Target, a glyoxalase from Rhodocytophaga (possibly one domain of it): MSRDSQLLNVRPTLHIDSESALPEEQFQNQTLRPILKLQNDLLLVIFESFLAEKSIHFERLTAFQQRVSIENAIKKDLPVRHTLIGCIMGLLTKAEYETFLANRLAYNKRLTALIISRLTDQLVKAQ
Starting binder, an antibody Fv (heavy chain, then light chain): VH: EVKLLESGGGLVKPGGSLKLSCTASGITISKNEMSWVRQIPEKRLEWVASIFELGFKNYPDSVAGRFTISRDNVRNILYLQMSSLRSEDTALYYCARSFEGGYWGQGTLVTVSS VL: DIVMTQAAFSNPVTLGTSASISCRSTKSLLSKSGKTQLYWYLQKPGQSPQLLIYQLSKLFSGVPNRFSSSGSGTDFTLRISRVEAEDVGVYYCAQGLSPSQTFGGGTKLEIK

Modelled complex:
Amino acid sequence: MSRDSQLLNVRPTLHIDSESALPEEQFQNQTLRPILKLQNDLLLVIFESFLAEKSIHFERLTAFQQRVSIENAIKKDLPVRHTLIGCIMGLLTKAEYETFLANRLAYNKRLTALIISRLTDQLVKAQ
Amino acid sequence: EVKLLESGGGLVKPGGSLKLSCTASGITISKNEMSWVRQIPEKRLEWVASIFELGFKNYPDSVAGRFTISRDNVRNILYLQMSSLRSEDTALYYCARSFEGGYWGQGTLVTVSS
Amino acid sequence: DIVMTQAAFSNPVTLGTSASISCRSTKSLLSKSGKTQLYWYLQKPGQSPQLLIYQLSKLFSGVPNRFSSSGSGTDFTLRISRVEAEDVGVYYCAQGLSPSQTFGGGTKLEIK
């Protein structure tokens, strides 16, 4: 069984908004979101290790300060950003990677926003 | 190896101001959550300010608007600027590296009295 | 604010026996990361507080393993097996879950 077939087989099935979305939204919803869900626990461990390494006492922050901390880390700390993005891109098929490269700046921006949203929804305090 | 040393305490009249300093060795203040905690002798501990790695500052309502925590990252010094002091602010003031570091200085006494 | 409540005194204990100190919070200290943000400090006479236990049950460096801590989200117990004379002092619990860190009133350990 090929690498690409195995990668497609391990992805979770998501309920997808199947309206006539633009190609970038289709790629996001059909490829990036399933991989993000597959990798969710690893993304959390990576981010929590980052907080520990930087001695950030995340739970002592307000909800607003927590959101800013996640955004700053993902947007400005290149090692943690590259690790998190790499965890997702490393699970693309060859064809999916070529699709990503064809609009690299837009897909990097989308992937960054998805990672921030996923961490925020799970880590930031209610209210 | 970690050493925190507070200074700047003393006697001050109500309504007055005082600036406390904490010199640190063995840790980098800008890379840690740092706090001021006060204690009236044999009474409970009260947190009064924190400054976080990214520069966020948090205070309890009892001192908000009157106290300001700050730091000098070049000299590795933590500060507490206190203004509009009240008799209730009389306490021993500790500089602390919060959380898992668990290091506290010896404290500097602030007395607010006529 | 999360209020931390302790009795002011423990039951007096004989050297070499066990002691227990209780602490209660008004709100669960279990964080979204699954860690319970409860801390125990000892203040020996004439000294500043020193950390004993962090995140409910983890011993701080250099603290003997005769100290232990357990509890639920709102009820916590520090246990000291084989109490020694150097254990005399006031024990404070504290929460690390909110921006407003709060401490219990302290429990004085007494020796018979």
């Amino acid at each position: 069984m090929s690498r690409d077939s195995q990668l497609l087989n391990v992805r979770p099935t998501l309920h997808i908004d199947s309206e006539s979305a633009l190609p970038e939204e289709q790629f996001q919803n059909q490829t990036l979101r399933p991989i993000l869900k597959l990798q969710n626990d690893l993304l959390l461990v990576i981010f929590e290790s980052f907080l520990a390494e930087k001695s950030i006492h995340f739970e002592r922050l307000t909800a607003f300060q927590q959101r800013v901390s996640i955004e700053n880390a993902i947007k400005k700390d290149l090692p943690v950003r590259h690790t998190l993005i790499g965890c997702i891109m490393g699970l693309l098929t060859k064809a999916e990677y070529e699709t990503f490269l064809a609009n690299r700046l837009a897909y990097n921006k989308r992937l960054t926003a998805l990672i921030i949203s996923r961490l925020t929804d799970q880590l930031v305090k209610a209210q | 190896e970690v050493k925190l040393l507070e200074s700047g305490g003393g006697l001050v009249k109500p309504g007055g101001s005082l600036k406390l300093s904490c010199t640190a060795s063995g840790i980098t203040i800008s890379k840690n959550e740092m706090s001021w905690v006060r204690q009236i002798p044999e009474k409970r501990l009260e947190w009064v300010a924190s400054i976080f790695e990214l520069g966020f500052k948090n205070y309890p309502d009892s001192v908000a608007g009157r106290f300001t925590i700050s730091r000098d990252n070049v000299r590795n010094i933590l500060y507490l600027q206190m203004s509009s002091l009240r008799s209730e602010d009389t306490a021993l003031y500790y500089c602390a590296r919060s959380f898992e570091g668990g290091y506290w200085g010896q404290g500097t006494l602030v007395t607010v009295s006529s | 604010d999360i209020v931390m409540t302790q009795a002011a005194f423990s039951n007096p204990v004989t050297l070499g026996t066990s002691a227990s100190i209780s602490c209660r919070s008004t709100k669960s200290l279990l964080s979204k990361s699954g860690k319970t943000q409860l801390y125990w400090y000892l203040q020996k006479p004439g000294q500043s507080p020193q950390l004993l236990i962090y995140q409910l049950s983890k011993l701080f460096s250099g603290v003997p393993n005769r100290f232990s801590s357990s509890g639920s989200g709102t009820d916590f117990t520090l246990r000291i097996s084989r109490v020694e004379a150097e254990d005399v002092g006031v024990y404070y619990c504290a929460q690390g879950l909110s921006p407003s860190q709060t401490f219990g009133g302290g429990t004085k350990l007494e020796i018979k």

Residues are numbered sequentially along each chain. H: and L: mark the binder's heavy and light chains; residues without a prefix belong to the target. The structures and outcomes below are all computed: likely predictions from a structural model, none of them confirmed by experiment.

The modelled site combined helix residues E59, R60, Q65, V68 and S69 with loop residues H57, L61, T62, V124 and K125. In the starting pose, H:E33 hydrogen-bonded to H57 and formed a salt bridge with R60. H:F52 packed against R60 and L61, H:F56 against Q65 and V68, and H:F99 against H57. The light chain covered E59, R60, T62 and the V124–K125 stretch. Each round edited the incumbent, the best design so far, and was judged against it.

The first round paired H:L54→D in CDR-H2 with L:L97→M in CDR-L3. H:L54 had packed on S69, while the backbone of L:L97 hydrogen-bonded to K125. Logged against the incumbent, the pair was predicted to be far worse, so the start was kept. The model found no reliable placement for the variant, so it offered no new contacts to read. Putting a charge where a greasy side chain had packed may have contributed, but the pair could not separate the two edits.

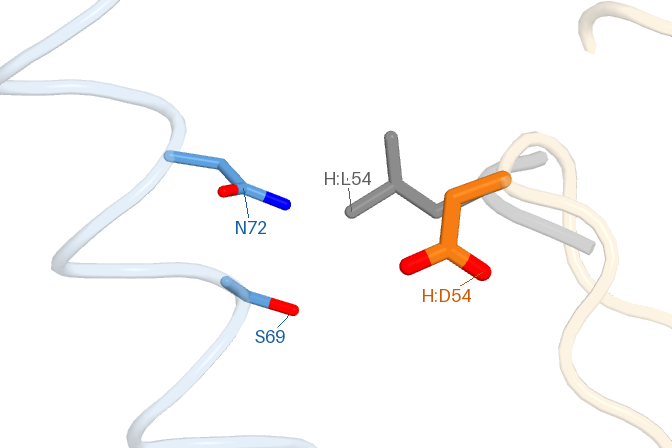
H:L54→D near S69 and N72, with the old side chain gray, the new one orange and the target blue, laid onto the earlier pose. The close-ups each come from a single predicted structure, whose polar contacts are dashed; some don't hold up in repeat predictions, and the text doesn't count them.

Next came H:F52→Y, also in CDR-H2, where the phenylalanine had packed on R60 and L61. On this prediction, the edit made binding weaker, and the incumbent stayed. The tyrosine still packed on L61 but lost R60. The added hydroxyl probably suited this greasy contact less well than a plain ring.

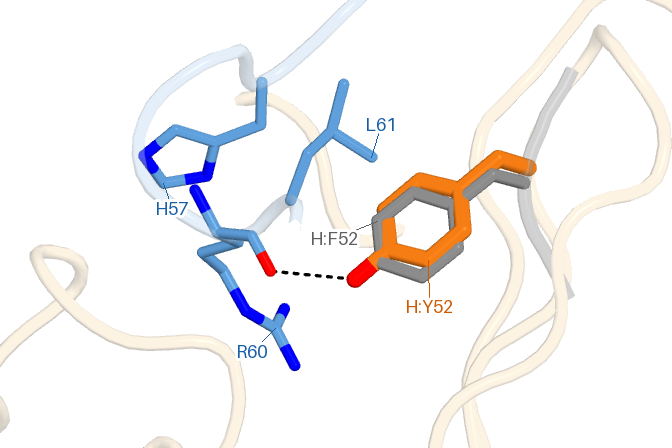
H:F52→Y beside H57, R60 and L61.

The following round changed two CDR-L3 neighbors, L:S98→G and L:P99→V. The backbone of L:S98 had hydrogen-bonded to R60, and L:P99 had packed on R60 and T62. Predicted affinity class for the pair: improved, and it became the new incumbent. L:G98 only grazed E59 and R60, L:V99 kept T62, and L:L97 lost its bond to K125. Elsewhere, H:N58 gained a hydrogen bond to the backbone of R60. With more local contacts lost than won, the interface did not clearly explain the gain.

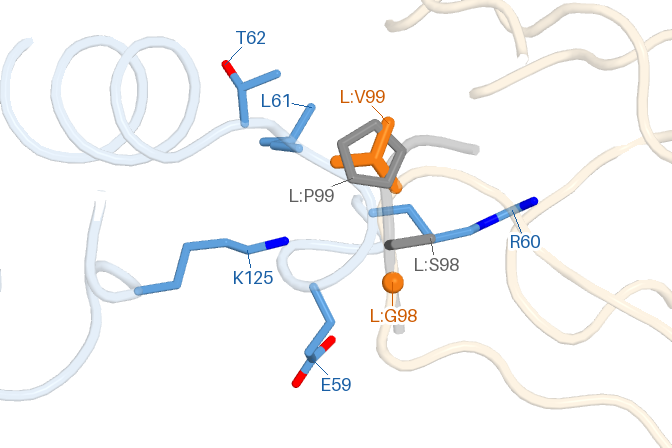
L:S98→G and L:P99→V near E59, R60, L61, T62 and K125.

L:K32→R in CDR-L1 was then tried with L:G96→D in CDR-L3. L:K32 had packed on L123 and hydrogen-bonded to the backbone of V124; the backbone of L:G96 had bonded to H57. Against the incumbent, the pair was predicted to be worse and was dropped. L:R32 formed a salt bridge with E48 but lost the V124 bond, while L:D96 gained a salt bridge with R60. L:Q37, however, lost its contacts with H57 and E59. The new charge pairs apparently did not repay those losses.

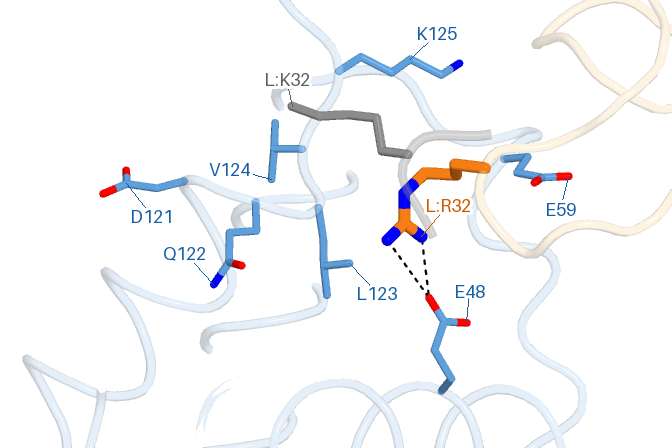
L:K32→R among E48, E59, D121, Q122, L123, V124 and K125.

H:K31→D in CDR-H1 was joined by L:G96→I. H:K31 had only brushed K54, and L:G96 still offered its backbone bond to H57. On this prediction, the two edits together made binding weaker, leaving the incumbent in place. The pose shifted: H:D31 had no steady contact, the backbone of L:I96 bonded to R60 instead, and H:N58 lost its bond to the backbone of R60. A bulky side chain in place of glycine may have been hard to fit, though H:K31→D could also have contributed.

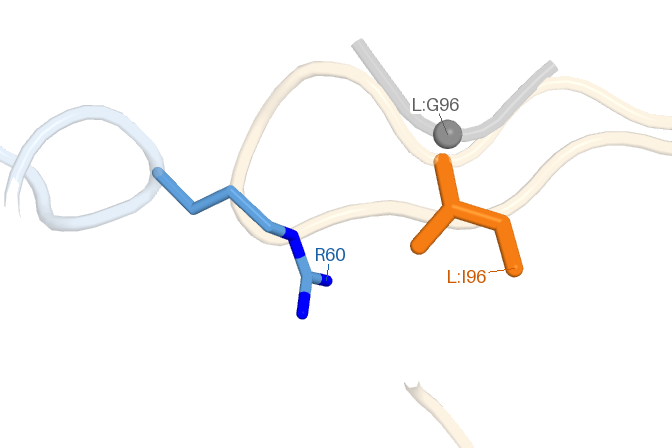
L:G96→I beside R60, with the old binder laid onto the new pose.

Two serines were trimmed together, H:S50→G in CDR-H2 and L:S33→G in CDR-L1. The first had lightly touched R60, the second E48 and E59. Predicted affinity class for the pair: severely compromised, so both serines were kept. No dependable pose emerged. Both edits removed a small polar hydroxyl near charged target residues, a plausible cost that could not be assigned to either one.

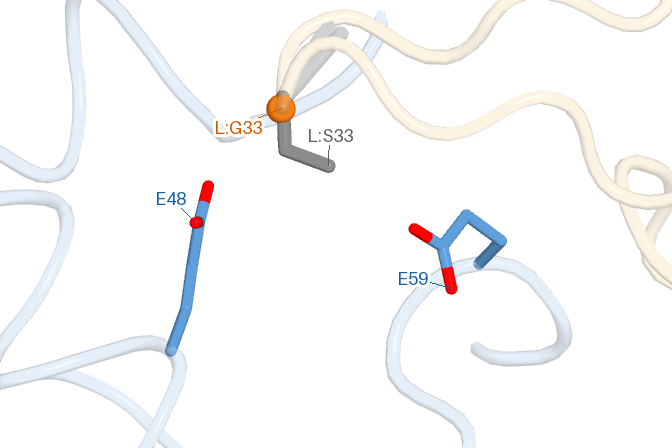
L:S33→G near E48 and E59, laid onto the earlier pose.

In CDR-H3, H:S98→H was combined with H:F99→Y. H:S98 had no steady target contact, whereas H:F99 packed on A52, S55, I56 and H57. Compared with the incumbent, the pair was predicted to be worse and was not carried forward. H:H98 merely grazed R60, and H:Y99 kept only H57. A more polar ring may have fitted this pocket less well, but the histidine changed at the same time.

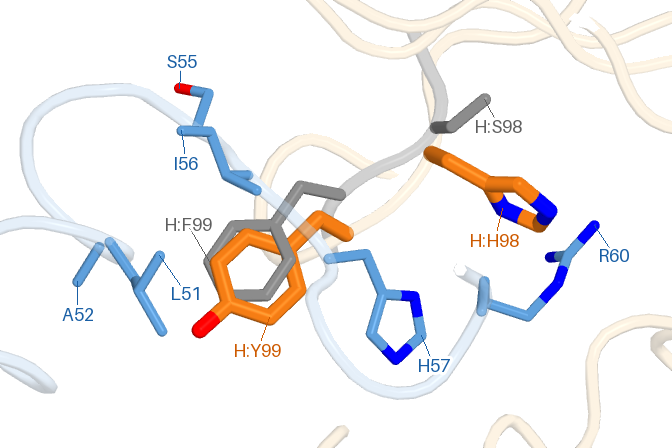
H:S98→H and H:F99→Y near L51, A52, S55, I56, H57 and R60.

H:F99→Y returned, now with L:Q37→Y in CDR-L1. L:Q37 had hydrogen-bonded to H57 and E59 and packed on E59. On this prediction, the combination made binding much weaker, and the incumbent remained. The pose moved: H:Y99 packed on R60 alone, while L:Y37 held E59 but lost H57. The larger aromatic ring at L:Q37 may have helped to force the shift, although the contacts could not divide the blame.

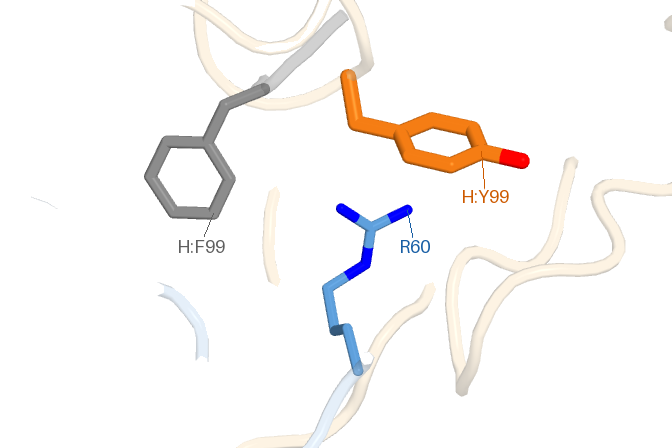
H:F99→Y beside R60, with the old binder laid onto the new pose.

H:L54→D was then tested alone. In the incumbent, this leucine packed on S69 and N72. Predicted affinity class for the edit: severely compromised, and the leucine stayed. Again the model found no dependable pose. Here the aspartate by itself was enough to do the damage, consistent with a charged side chain poorly replacing a greasy one.

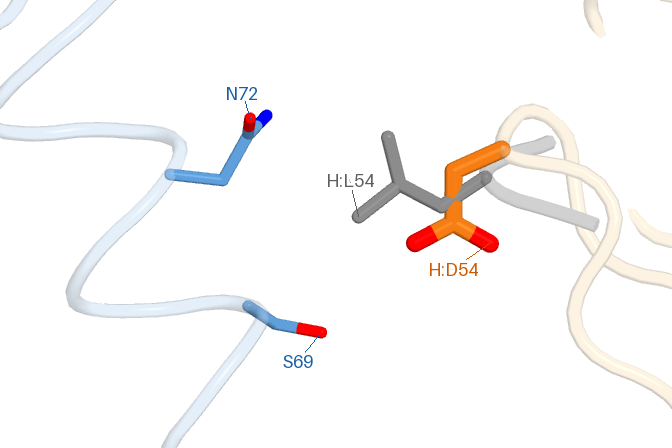
H:L54→D near S69 and N72, laid onto the earlier pose.

H:F99→L came with L:K35→N in CDR-L1. The phenylalanine still packed on A52, S55, I56 and H57; L:K35 barely reached E48. Logged against the incumbent, the pair was predicted to be better and took its place. H:L99 packed on H57 and R60, and both H:E33 and H:E100 gained hydrogen bonds to H57, while L:Q37 lost its contacts. Leucine is smaller than phenylalanine yet still greasy, unlike the tyrosine tried earlier, which may have helped; L:N35 made no steady contact.

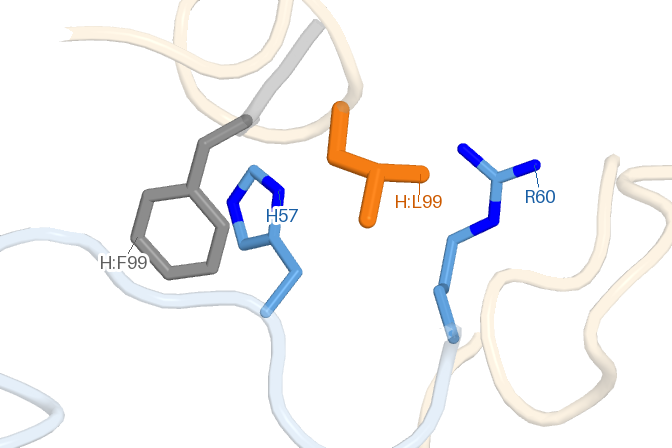
H:F99→L near H57 and R60, with the old binder laid onto the new pose.

H:E53→Q followed as a single edit in CDR-H2, where the glutamate had packed on I56. On this prediction, it made binding much stronger, and the glutamine version became the new incumbent. H:Q53 kept I56 and added hydrogen bonds to the backbone of K54 and S55; L:K32 also gained one to the backbone of Q122. A neutral amide, similar in size to glutamate but without its charge, probably suited this stretch of backbone better.

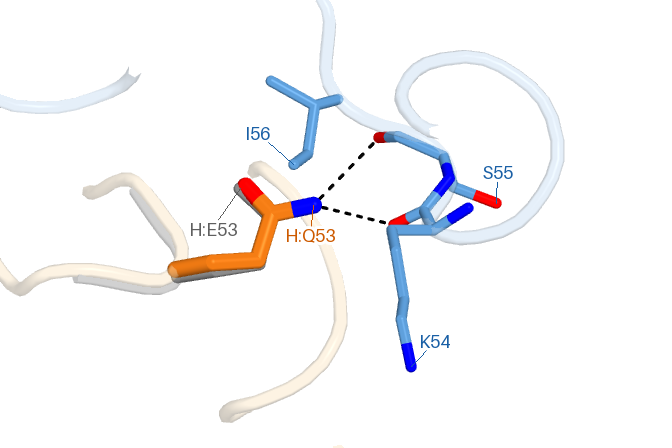
H:E53→Q beside K54, S55 and I56.

H:E33→K and L:K32→L were made together. H:E33 held H57 by a hydrogen bond and R60 by a salt bridge; L:K32 hydrogen-bonded to the backbone of Q122 and V124 and packed on L123. Predicted affinity class for the pair: severely compromised, so neither was kept. No reliable pose remained. H:E33→K would set a positive charge against R60, a likely clash, though L:L32 also gave up the lysine's polar bonds.

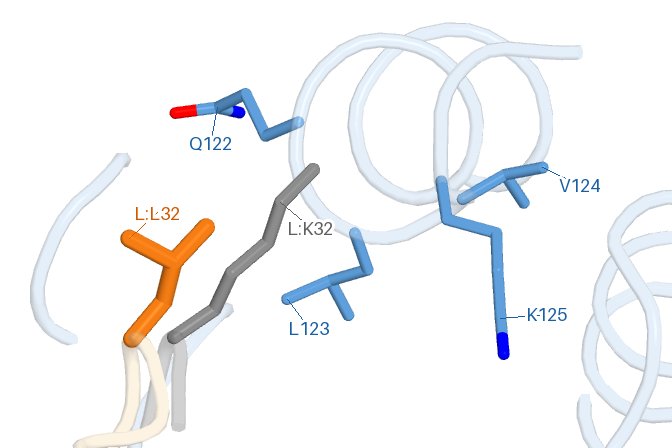
L:K32→L near Q122, L123, V124 and K125, laid onto the earlier pose.

Another pair, H:Q53→H and L:K32→N, changed the glutamine that bonded to the K54–S55 backbone and the lysine that reached Q122, L123 and V124. Against the incumbent, it was predicted to be far worse and was rejected. H:H53 made no steady contact, L:N32 only grazed E48 and L123, and H:E100 lost H57. Asparagine is shorter than lysine, which may explain its lost reach, but either edit could have been costly.

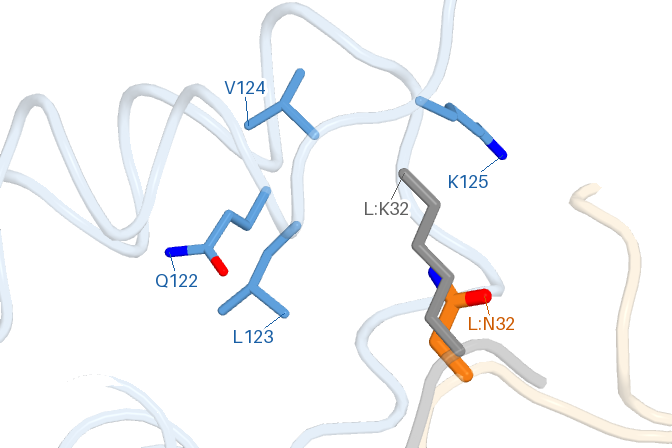
L:K32→N near Q122, L123, V124 and K125.

H:E33→T and H:E100→N altered two glutamates, in CDR-H1 and CDR-H3. Both had hydrogen-bonded to H57, and H:E33 also had its salt bridge with R60. On this prediction, the double edit made binding much weaker, and both glutamates stayed. The model could not settle on a pose. Two negative charges had gone from beside H57 and R60, a probable cause whose two parts remained entangled.

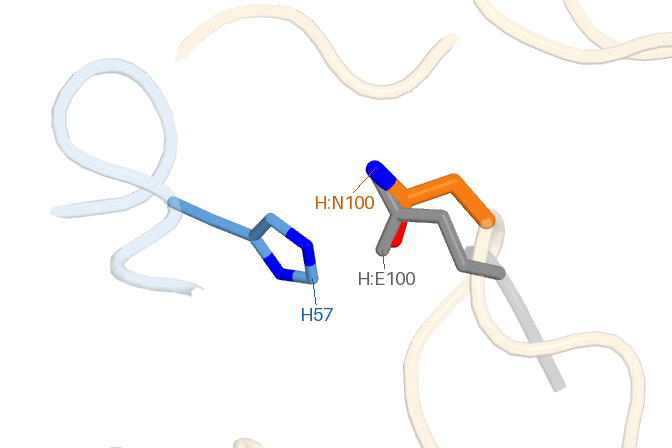
H:E100→N facing H57, laid onto the earlier pose.

In CDR-L3, L:G96→K was paired with L:L97→V. L:G96 now lightly touched E59 and R60, and L:L97 packed on E59. Predicted affinity class for the pair: severely compromised, with no change of incumbent. The backbone of L:K96 bonded to R60 and L:V97 barely touched it, while H:E33 lost H57, H:S50 lost R60 and H:Q53 lost K54. Adding a long, positive side chain near R60 was probably unhelpful, though the valine was not tested separately.

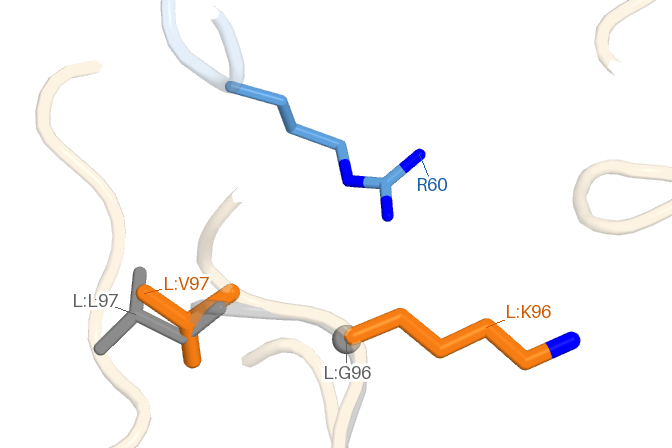
L:G96→K and L:L97→V beside R60, with the old binder laid onto the new pose.

H:F56→M was a lone edit in CDR-H2, where the phenylalanine packed on Q65 and V68. Compared with the incumbent, it was predicted to be worse, and the phenylalanine was retained. The methionine kept both contacts and added L61, but H:L54 lost S69. Losing the aromatic ring may have mattered, since the local contacts alone did not account for the drop.

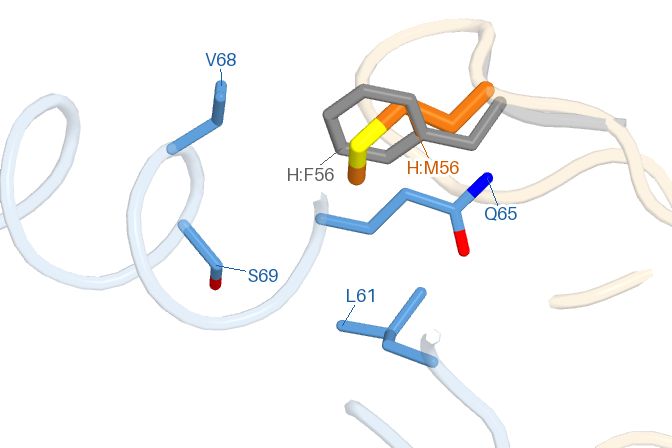
H:F56→M near L61, Q65, V68 and S69.

Finally, H:E33→L was tried alone, replacing the glutamate that bonded to H57 and paired with R60. On this prediction, it made binding much weaker, and the incumbent stood. No dependable pose was found. Leucine can form neither the hydrogen bond nor the salt bridge, which is the likeliest reason.

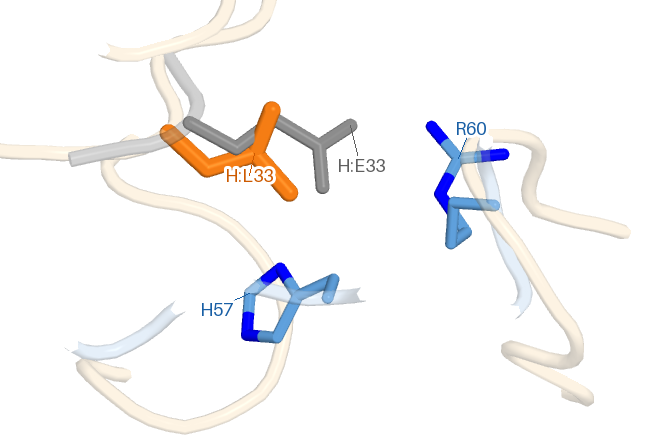
H:E33→L beside H57 and R60, laid onto the earlier pose.

The overall best was therefore the design that carried L:S98→G, L:P99→V, H:F99→L, L:K35→N and H:E53→Q, predicted to bind far better than the start.

Best binder, heavy chain then light chain: VH: EVKLLESGGGLVKPGGSLKLSCTASGITISKNEMSWVRQIPEKRLEWVASIFQLGFKNYPDSVAGRFTISRDNVRNILYLQMSSLRSEDTALYYCARSLEGGYWGQGTLVTVSS VL: DIVMTQAAFSNPVTLGTSASISCRSTKSLLSKSGNTQLYWYLQKPGQSPQLLIYQLSKLFSGVPNRFSSSGSGTDFTLRISRVEAEDVGVYYCAQGLGVSQTFGGGTKLEIK

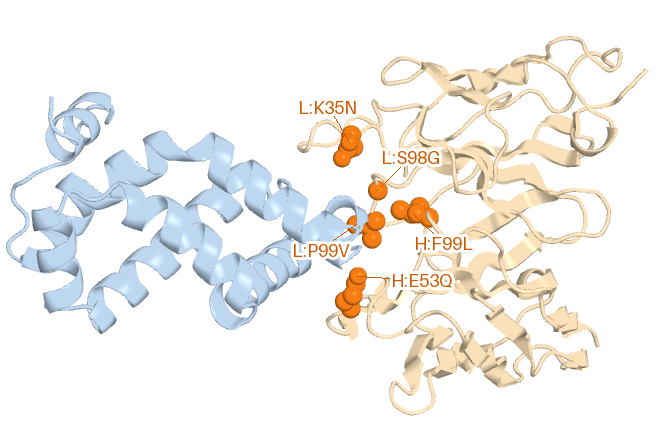
The whole final complex, with the target pale blue, the binder pale orange and the side chains that differ from the start as orange spheres.

The predictions favored a negative charge at H:E33, facing H57 and R60: leucine alone was very costly there, and lysine and threonine failed in pairs. H:E100 also bonded to H57, but its worth was never isolated. Around this polar center, the model preferred greasy side chains: leucine rather than aspartate at H:54, and phenylalanine rather than tyrosine at H:52 or methionine at H:56. At H:99, leucine appeared in a favored pair and tyrosine in two disfavored ones, so the preference there is only suggestive.

The clearest single gain was a neutral amide at H:53, reaching the backbone of K54 and S55. On the light chain, the predictions leaned toward lysine at L:32, near Q122, L123 and V124, and glycine at L:96, though every replacement was tested alongside another edit. Glycine at L:98 with valine at L:99 was favored only as a pair. For this target, then, the model advises keeping negative charge opposite R60, greasy packing along L61, Q65, V68 and S69, and neutral polar contacts at the K54–S55 backbone. It advises against putting a charge at H:54 or removing the one at H:33.